# Reshaping a minibinder against a Thermoplasmata isomerase

The target is 1-(5-phosphoribosyl)-5-((5-phosphoribosylamino)methylideneamino)imidazole-4-carboxamide isomerase from Thermoplasmata. Its site is a mostly helical surface where a hydrophobic patch is bordered by charged, largely acidic residues.

Target sequence: MDEYPVIKVRGGKIKVEDEVYRGKKVIEKMEKMIADYELVYVIDLDGCKKNSPNLELYKKVGGGIWLDACPRSVEDVMDIIVAGAEKITIWGMREEYFKEISEAVERDIFIGGKDVKWATEMVRKYNFRGIVIEEKQESMSKIETWKIFESQGFIRRVK

Starting 63-residue minibinder: VRFLKYFRAWLRALEELRRDDPDGNGPAVRAVEQALQRAVRLVRDWRREHPDDPDPDEALLAA

The predicted pose of the binder on its target:
């Protein structure tokens, strides 16, 4: 499958098609989306803004999650993996952590960033899975590349 | 590093327990999750307290 739905999580809640889900209904909705699409791409706003991602939610969902939570350390990535994320996007992290991350995990790691060339170099150097780029960015390499169409609510493989 | 080897082994065990537990939240699953979280917390605390010596194996020996 080359396309997955994108959702945003804040305070343990999600909004899908103008409907707000909370509590157990969040888990049920995410499970339904995962059953329908195999995987959901989650932008965790609490992770990115406060370094406090909604890990207990993901543990209860139990699989099918590609988490984009802006982890800031190797330990943050380890916590995400323990929570059960199958794919991880790392956004804004400096290179000095990448060797240990590459050694710690057997998960698909994707590098995001404003500098697509730098992200590509990091994927090649540390043997990560690929890159994630924003809608207006382009990749000139053959490295596995996924583009977020955030206004349309999906992520799509473009390389 | 011995911590990374143990982390990967315990994570594999957790995945197997989750696969065998239909709710994915049984007491065995929770116990292994908590042990892994505790280990990660110990490493995080060690590195914060010893920024010049980030060896996670020392954190495990100190605990």
């Amino acid at each position: 499958m080359d396309e997955y739905p994108v959702i945003k999580v804040r305070g343990g809640k999600i909004k899908v098609e103008d409907e707000v889900y909370r509590g157990k209904k969040v888990i049920e909705k995410m499970e339904k989306m995962i059953a329908d699409y195999e995987l959901v791409y989650v932008i965790d706003l609490d992770g990115c803004k406060k370094n406090s991602p909604n890990l207990e939610l993901y543990k209860k969902v139990g699989g099918g999650i590609w988490l984009d939570a802006c982890p800031r350390s190797v330990e943050d990535v380890m916590d995400i993996i323990v929570a059960g994320a199958e794919k991880i996007t790392i956004w804004g992290m400096r290179e000095e952590y990448f060797k240990e991350i590459s050694e710690a995990v057997e998960r698909d790691i994707f590098i995001g960033g404003k500098d697509v060339k730098w992200a590509t170099e990091m994927v090649r150097k540390y043997n990560f899975r690929g890159i994630v780029i924003e809608e207006k960015q382009e990749s000139m390499s053959k490295i596995e590349t996924w583009k977020i169409f955030e206004s349309q609510g999906f992520i799509r493989r473009v390389k | 590093v011995r911590f990374l080897k143990y982390f990967r082994a315990w994570l594999r065990a957790l995945e197997e327990l989750r696969r065998d537990d239909p709710d994915g939240n049984g007491p065995a699953v929770r116990a292994v999750e908590q042990a892994l979280q505790r280990a990660v917390r110990l490493v995080r605390d060690w590195r914060r307290e010893h920024p010049d010596d980030p060896d996670p194996d020392e954190a495990l020996l100190a605990a």

The binder's first helix lays F3, F7 and L11 across target M78, I81 and V82, while its second brings R44 and R47 to the acidic border. Each candidate makes replacements in the running best, initially the starting design. Residues belong to the binder unless marked as the target's. All structures and binding effects are computed, not measured.

## 1. F3L and R47M

Do F3L and R47M enhance affinity, reduce it or leave it alone?

They greatly reduce predicted affinity. In the running best, F3 rests on target M78, and R47 forms salt bridges with target E75 and E100. The candidate has no reliable pose, but losing an aromatic ring and a positive charge could each matter.

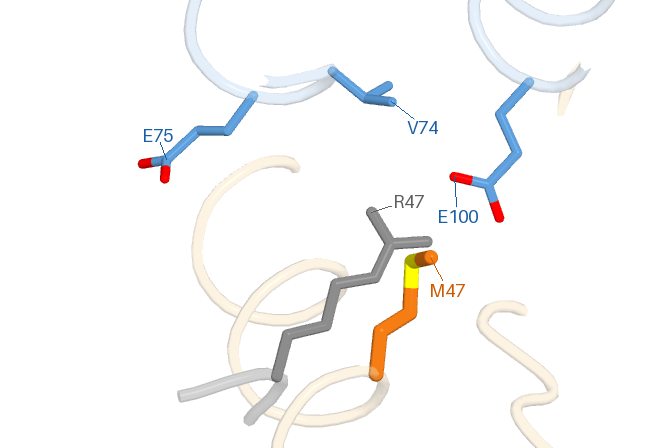
R47M near target V74, E75 and E100, with the old side chain gray, the new one orange and target residues blue. In every panel, a dashed line is a polar contact in that particular model; the text follows the consensus of the predictions, so the two can differ.

## 2. F3V and V40Y

Are F3V and V40Y tolerated without loss of affinity?

No, predicted affinity falls sharply. F3 and V40 both touch target M78, and V40 also meets target E75. Valine may fall short at position 3 while tyrosine crowds position 40, though no dependable structure shows this.

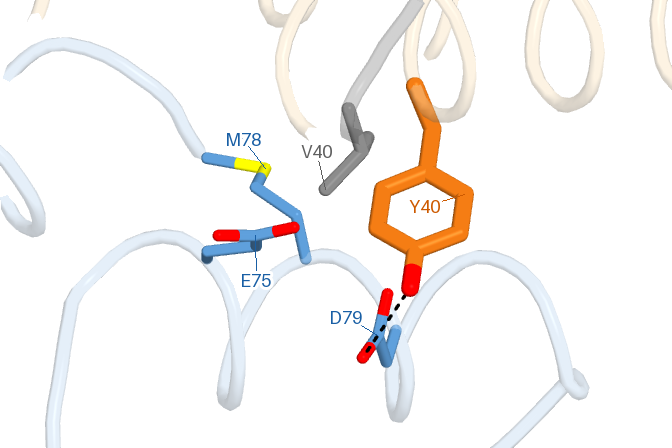
V40Y beside target E75, M78 and D79.

## 3. F3Y and R44K

Would a candidate with F3Y and R44K bind better or worse than the running best?

Much worse, by prediction, and its placement is uncertain. R44 pairs with target D76 and D79 and hydrogen-bonds to the backbone of target E75. Lysine keeps the charge but may not span that network, while tyrosine adds a polar hydroxyl to the ring beside target M78.

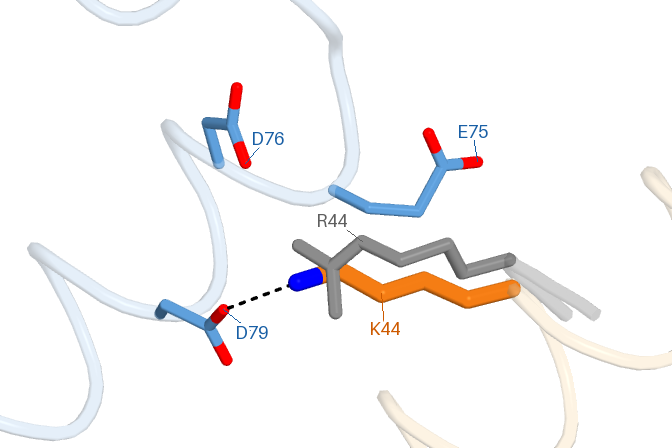
R44K beside target E75, D76 and D79.

## 4. E33M and R47V

Do E33M and R47V do anything to binding?

Yes, they greatly weaken modelled binding. E33 only grazes target K59 and V82, whereas R47 makes salt bridges that valine cannot. That loss is a plausible cause, but the candidate's contacts are unresolved.

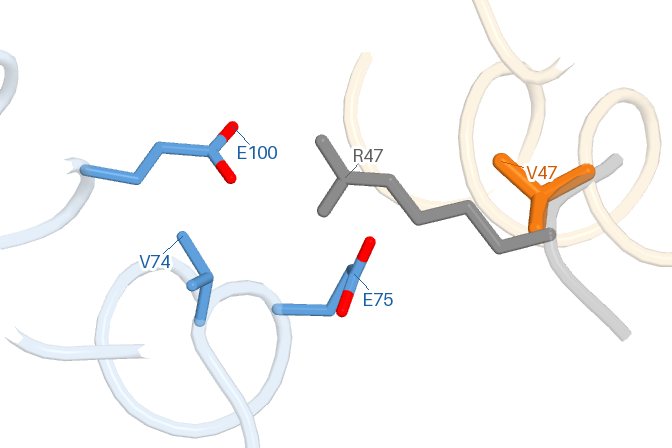
R47V near target V74, E75 and E100.

## 5. E33D and V40Y

Does the candidate with E33D and V40Y outperform the running best?

No, it is predicted to underperform badly, with no convincing pose. Aspartate shortens a side chain that hardly reaches the target. Tyrosine's bulk beside target E75 and M78 is again suspect, although it is not tested alone.

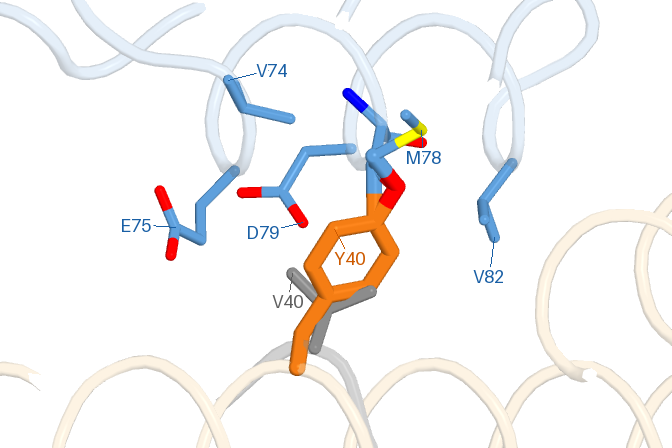
V40Y among target V74, E75, M78, D79 and V82.

## 6. F7D and Q37V

Are F7D and Q37V harmful or helpful to the complex?

Very harmful, in the prediction. F7 covers target M78 and V82, while Q37 only brushes target E56, K59 and V82. No trustworthy pose emerges, but putting a charge against that hydrophobic patch is probably costly.

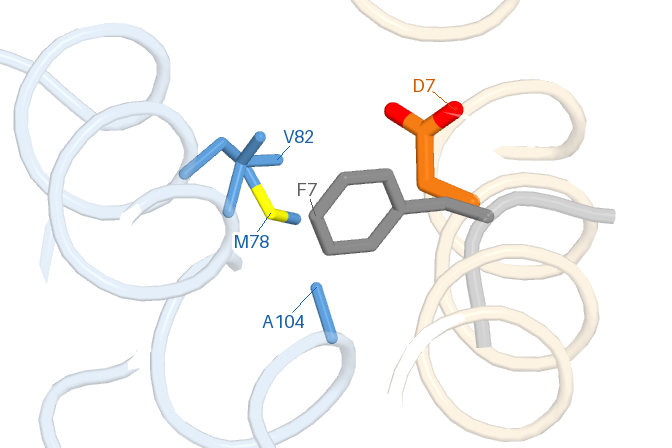
F7D near target M78, V82 and A104.

## 7. E15S and R47K

Are E15S and R47K affinity-enhancing, affinity-reducing or neutral?

They are predicted to reduce affinity. Serine trades E15's salt bridge with target R107 for a hydrogen bond. K47 retains the salt bridges with target E75 and E100, but nearby R44 loses its backbone hydrogen bond to target E75. Either change may contribute.

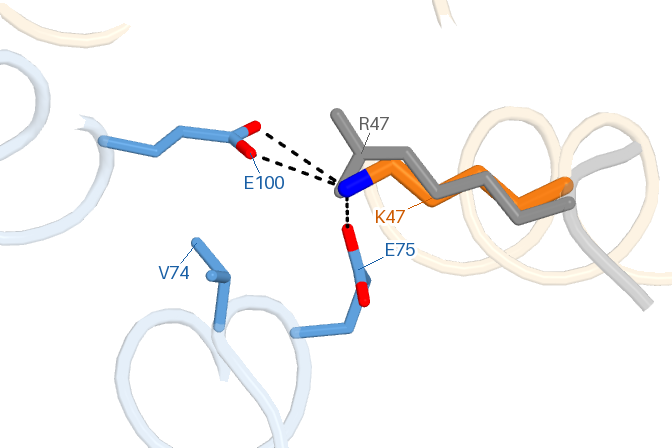
R47K near target V74, E75 and E100.

## 8. L11I and E15D

Can the binder take L11I and E15D without losing affinity?

Yes, and predicted affinity even improves greatly. I11 reaches target M78 as well as I81, and D15 keeps the salt bridge with target R107. F7 gains contact with target A104, while R8 and R18 gain hydrogen bonds to the backbones of target A104 and I81, respectively. F3 leaves target M78, and F7 leaves target V82.

The differently branched isoleucine and shorter acid may together seat the first helix better. This candidate becomes the running best.

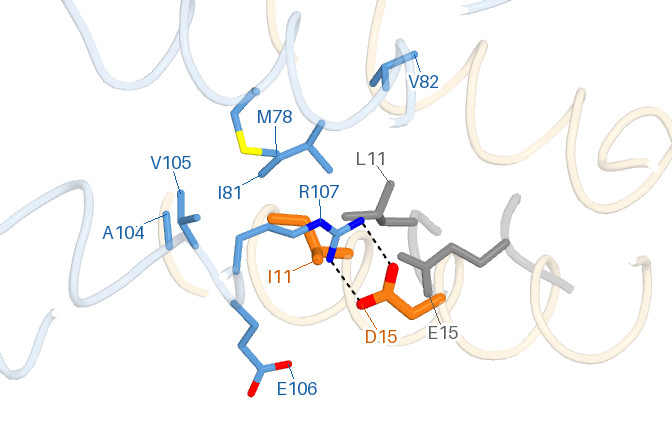
L11I and E15D with target M78, I81, V82, A104 and R107.

## 9. F7M and R44M

Would a candidate with F7M and R44M hold the target more or less tightly than the running best?

Far less tightly, by prediction, with no reliable placement. Methionine replaces F7's flat ring against target M78 and A104 with a flexible chain. At position 44, it cannot form arginine's salt bridges with target D76 and D79.

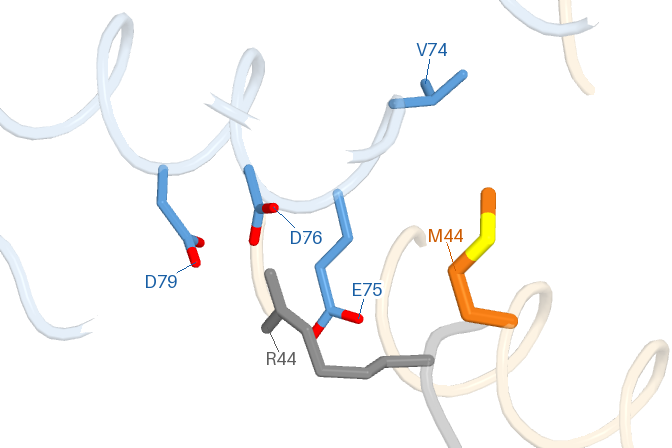
R44M near target V74, E75, D76 and D79.

## 10. I11V and R18Q

Do I11V and R18Q affect binding at all?

Yes, computed binding weakens sharply. The smaller V11 keeps target I81 but loses M78, and Q18 gives up R18's hydrogen bonds to the backbones of target I81 and V82. F3 and F7 gain contacts on the hydrophobic patch, apparently too little to compensate.

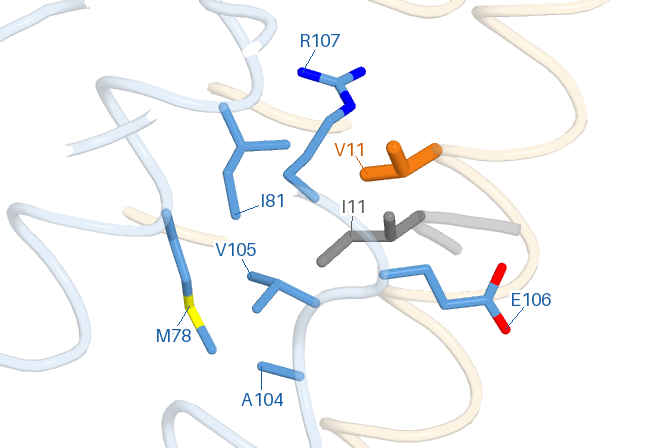
I11V near target M78, I81, A104 and R107.

## 11. F7L and R12K

Do F7L and R12K beat the running best?

No, predicted binding falls far behind. L7 still touches target M78 but no longer A104. K12 preserves R12's salt bridge with target E106 but loses the packing against it. Preserving hydrophobicity and charge seems insufficient when contact surface shrinks.

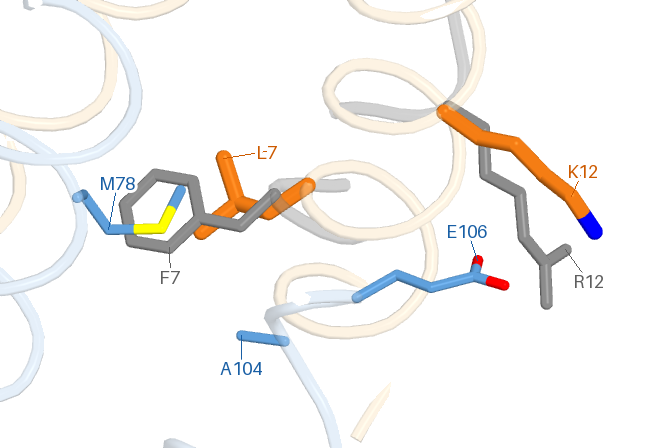
F7L and R12K with target M78, A104 and E106.

## 12. L4I and R44H

Do L4I and R44H help or harm the complex?

They are predicted to harm it greatly. I4 retains L4's contacts with target E100, E103 and A104. H44 still touches target E75 but loses the backbone hydrogen bond and the salt bridges with target D76 and D79. The shorter, mostly neutral histidine is the likelier cause, though F7 and R8 also lose interactions with target A104.

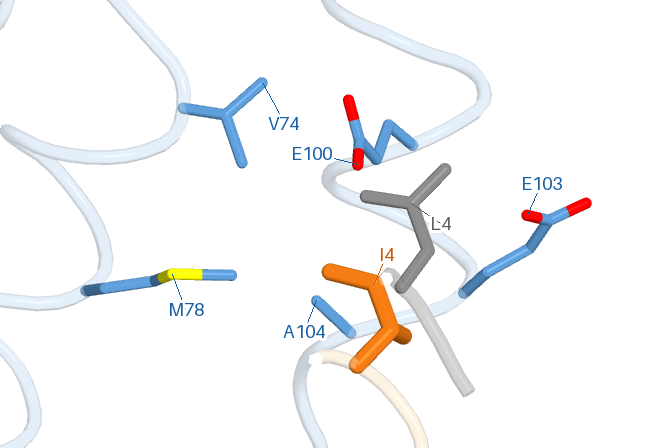
L4I near target M78, E100, E103 and A104.

## 13. I11R and D15E

Do I11R and D15E raise, lower or preserve affinity?

They lower predicted affinity steeply, leaving no credible pose. Glutamate at position 15 already pairs with target R107 in the starting design, so suspicion falls more on the long, charged arginine where I11 meets target M78 and I81.

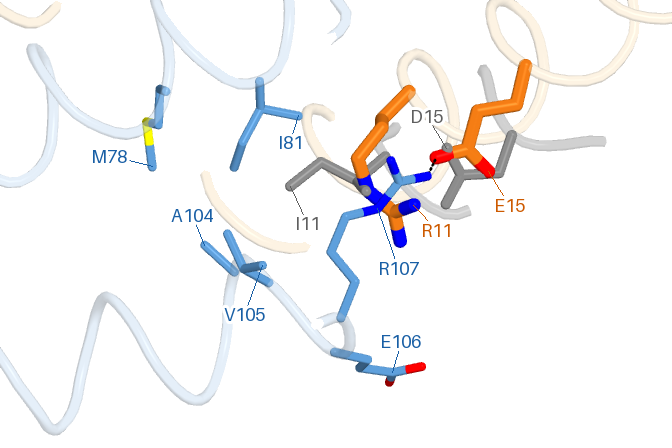
I11R and D15E with target M78, I81, A104 and R107.

## 14. D20L and E58A

Are D20L and E58A tolerated?

Yes, and predicted affinity improves. Neither position contacts the target steadily, before or after. Elsewhere, F3 regains target M78 and F7 gains target I81 and V82, while L4 leaves target E103, I11 leaves target M78 and R8 loses its backbone bond to target A104.

The contacts do not clearly explain the gain, though removing two negative charges might suit an acidic site. This candidate becomes the running best.

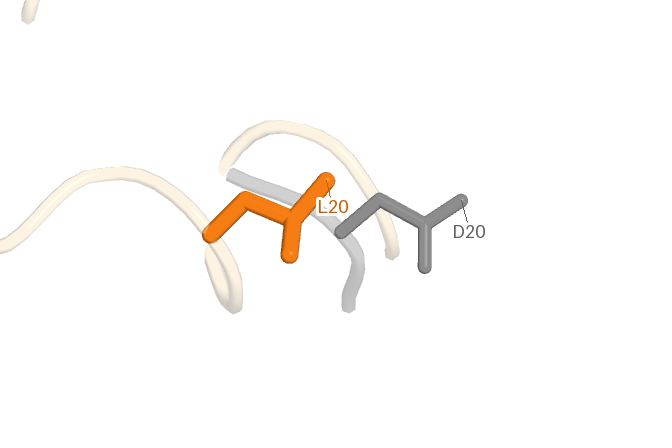
D20L, with no target residue close enough to draw.

## 15. Q37L and V40I

Would a candidate with Q37L and V40I bind better or worse?

Neither, as predicted binding is about the same. L37 exchanges a hydrogen bond to target K59 for packing against target V82, while E33 gains a salt bridge with that lysine, perhaps compensating. I40 keeps valine's contacts with target E75 and M78. The running best stays.

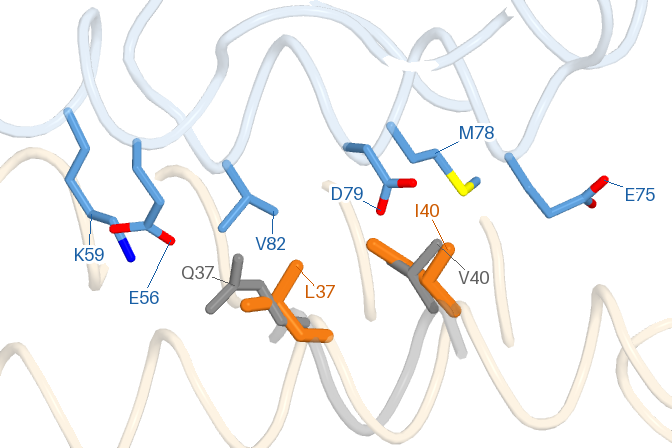
Q37L and V40I with target K59, E75, M78 and V82.

## 16. K5E and V40I

Do K5E and V40I change binding?

Not really, as the prediction is neutral. Position 5 has no lasting target contact with either charge, and I40 again sits against target E75 and M78, suggesting room for one extra carbon. Neither replacement is kept.

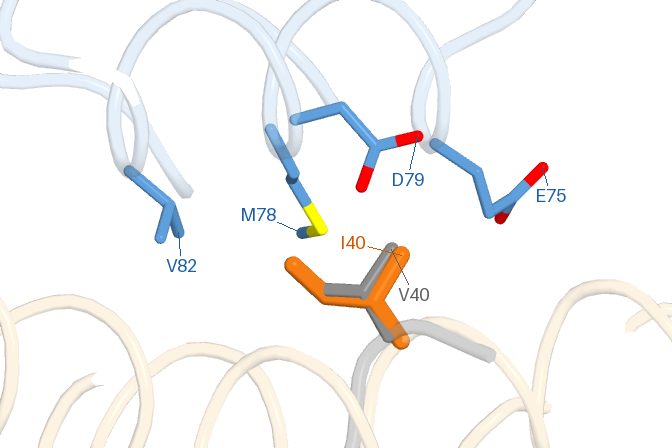
V40I beside target E75, M78, D79 and V82.

## 17. Q37I and R44P

Does the candidate with Q37I and R44P outperform the running best?

No, modelled binding is far weaker and the pose uncertain. Isoleucine cannot make Q37's hydrogen bond to target K59. Proline removes the charge facing target D76 and D79 and may also distort the second helix.

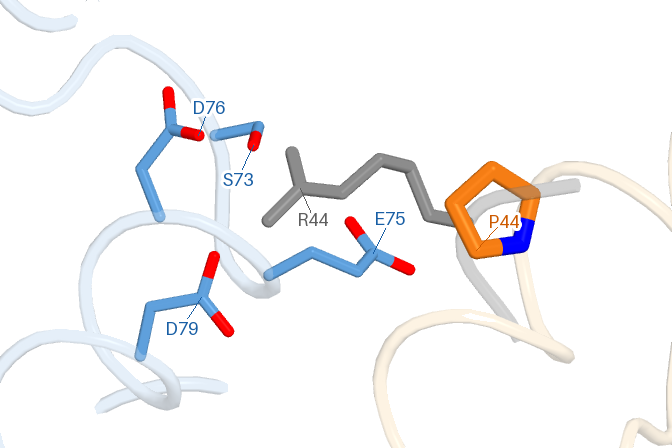
R44P near target S73, E75, D76 and D79.

## What this target wants

The overall best is candidate 14, carrying L11I, E15D, D20L and E58A. It is predicted to bind far better than the start, with a confidently modelled interface.

Final sequence: VRFLKYFRAWIRALDELRRLDPDGNGPAVRAVEQALQRAVRLVRDWRREHPDDPDPDAALLAA

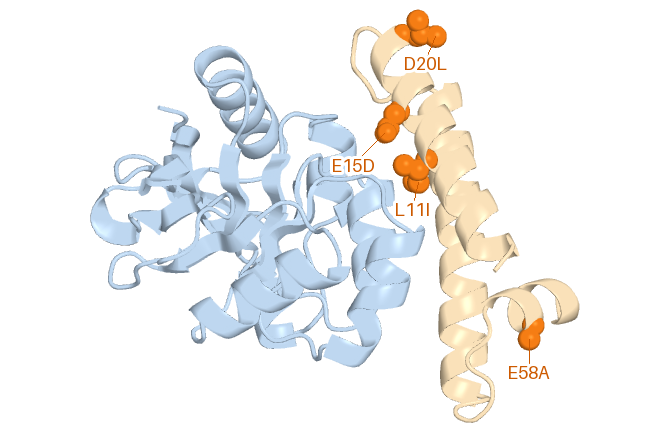
The final complex, with the target pale blue, the binder pale orange and side chains that differ from the start as orange spheres.

The predictions favor hydrophobic cover over target M78, I81 and V82: phenylalanine at positions 3 and 7, isoleucine at 11, leucine at 36, and valine or isoleucine at 40. Around it, they favor arginines at 12, 44 and 47 facing the target's acids, aspartate at 15 facing target R107, and R8 and R18 reaching the target's backbone. Removing negative charge outside the interface may also help.

They disfavor candidates that shrink or charge the hydrophobic center, put tyrosine at 40, or replace interface arginines, even with lysine. Because replacements come in pairs, each single-position preference remains an inference.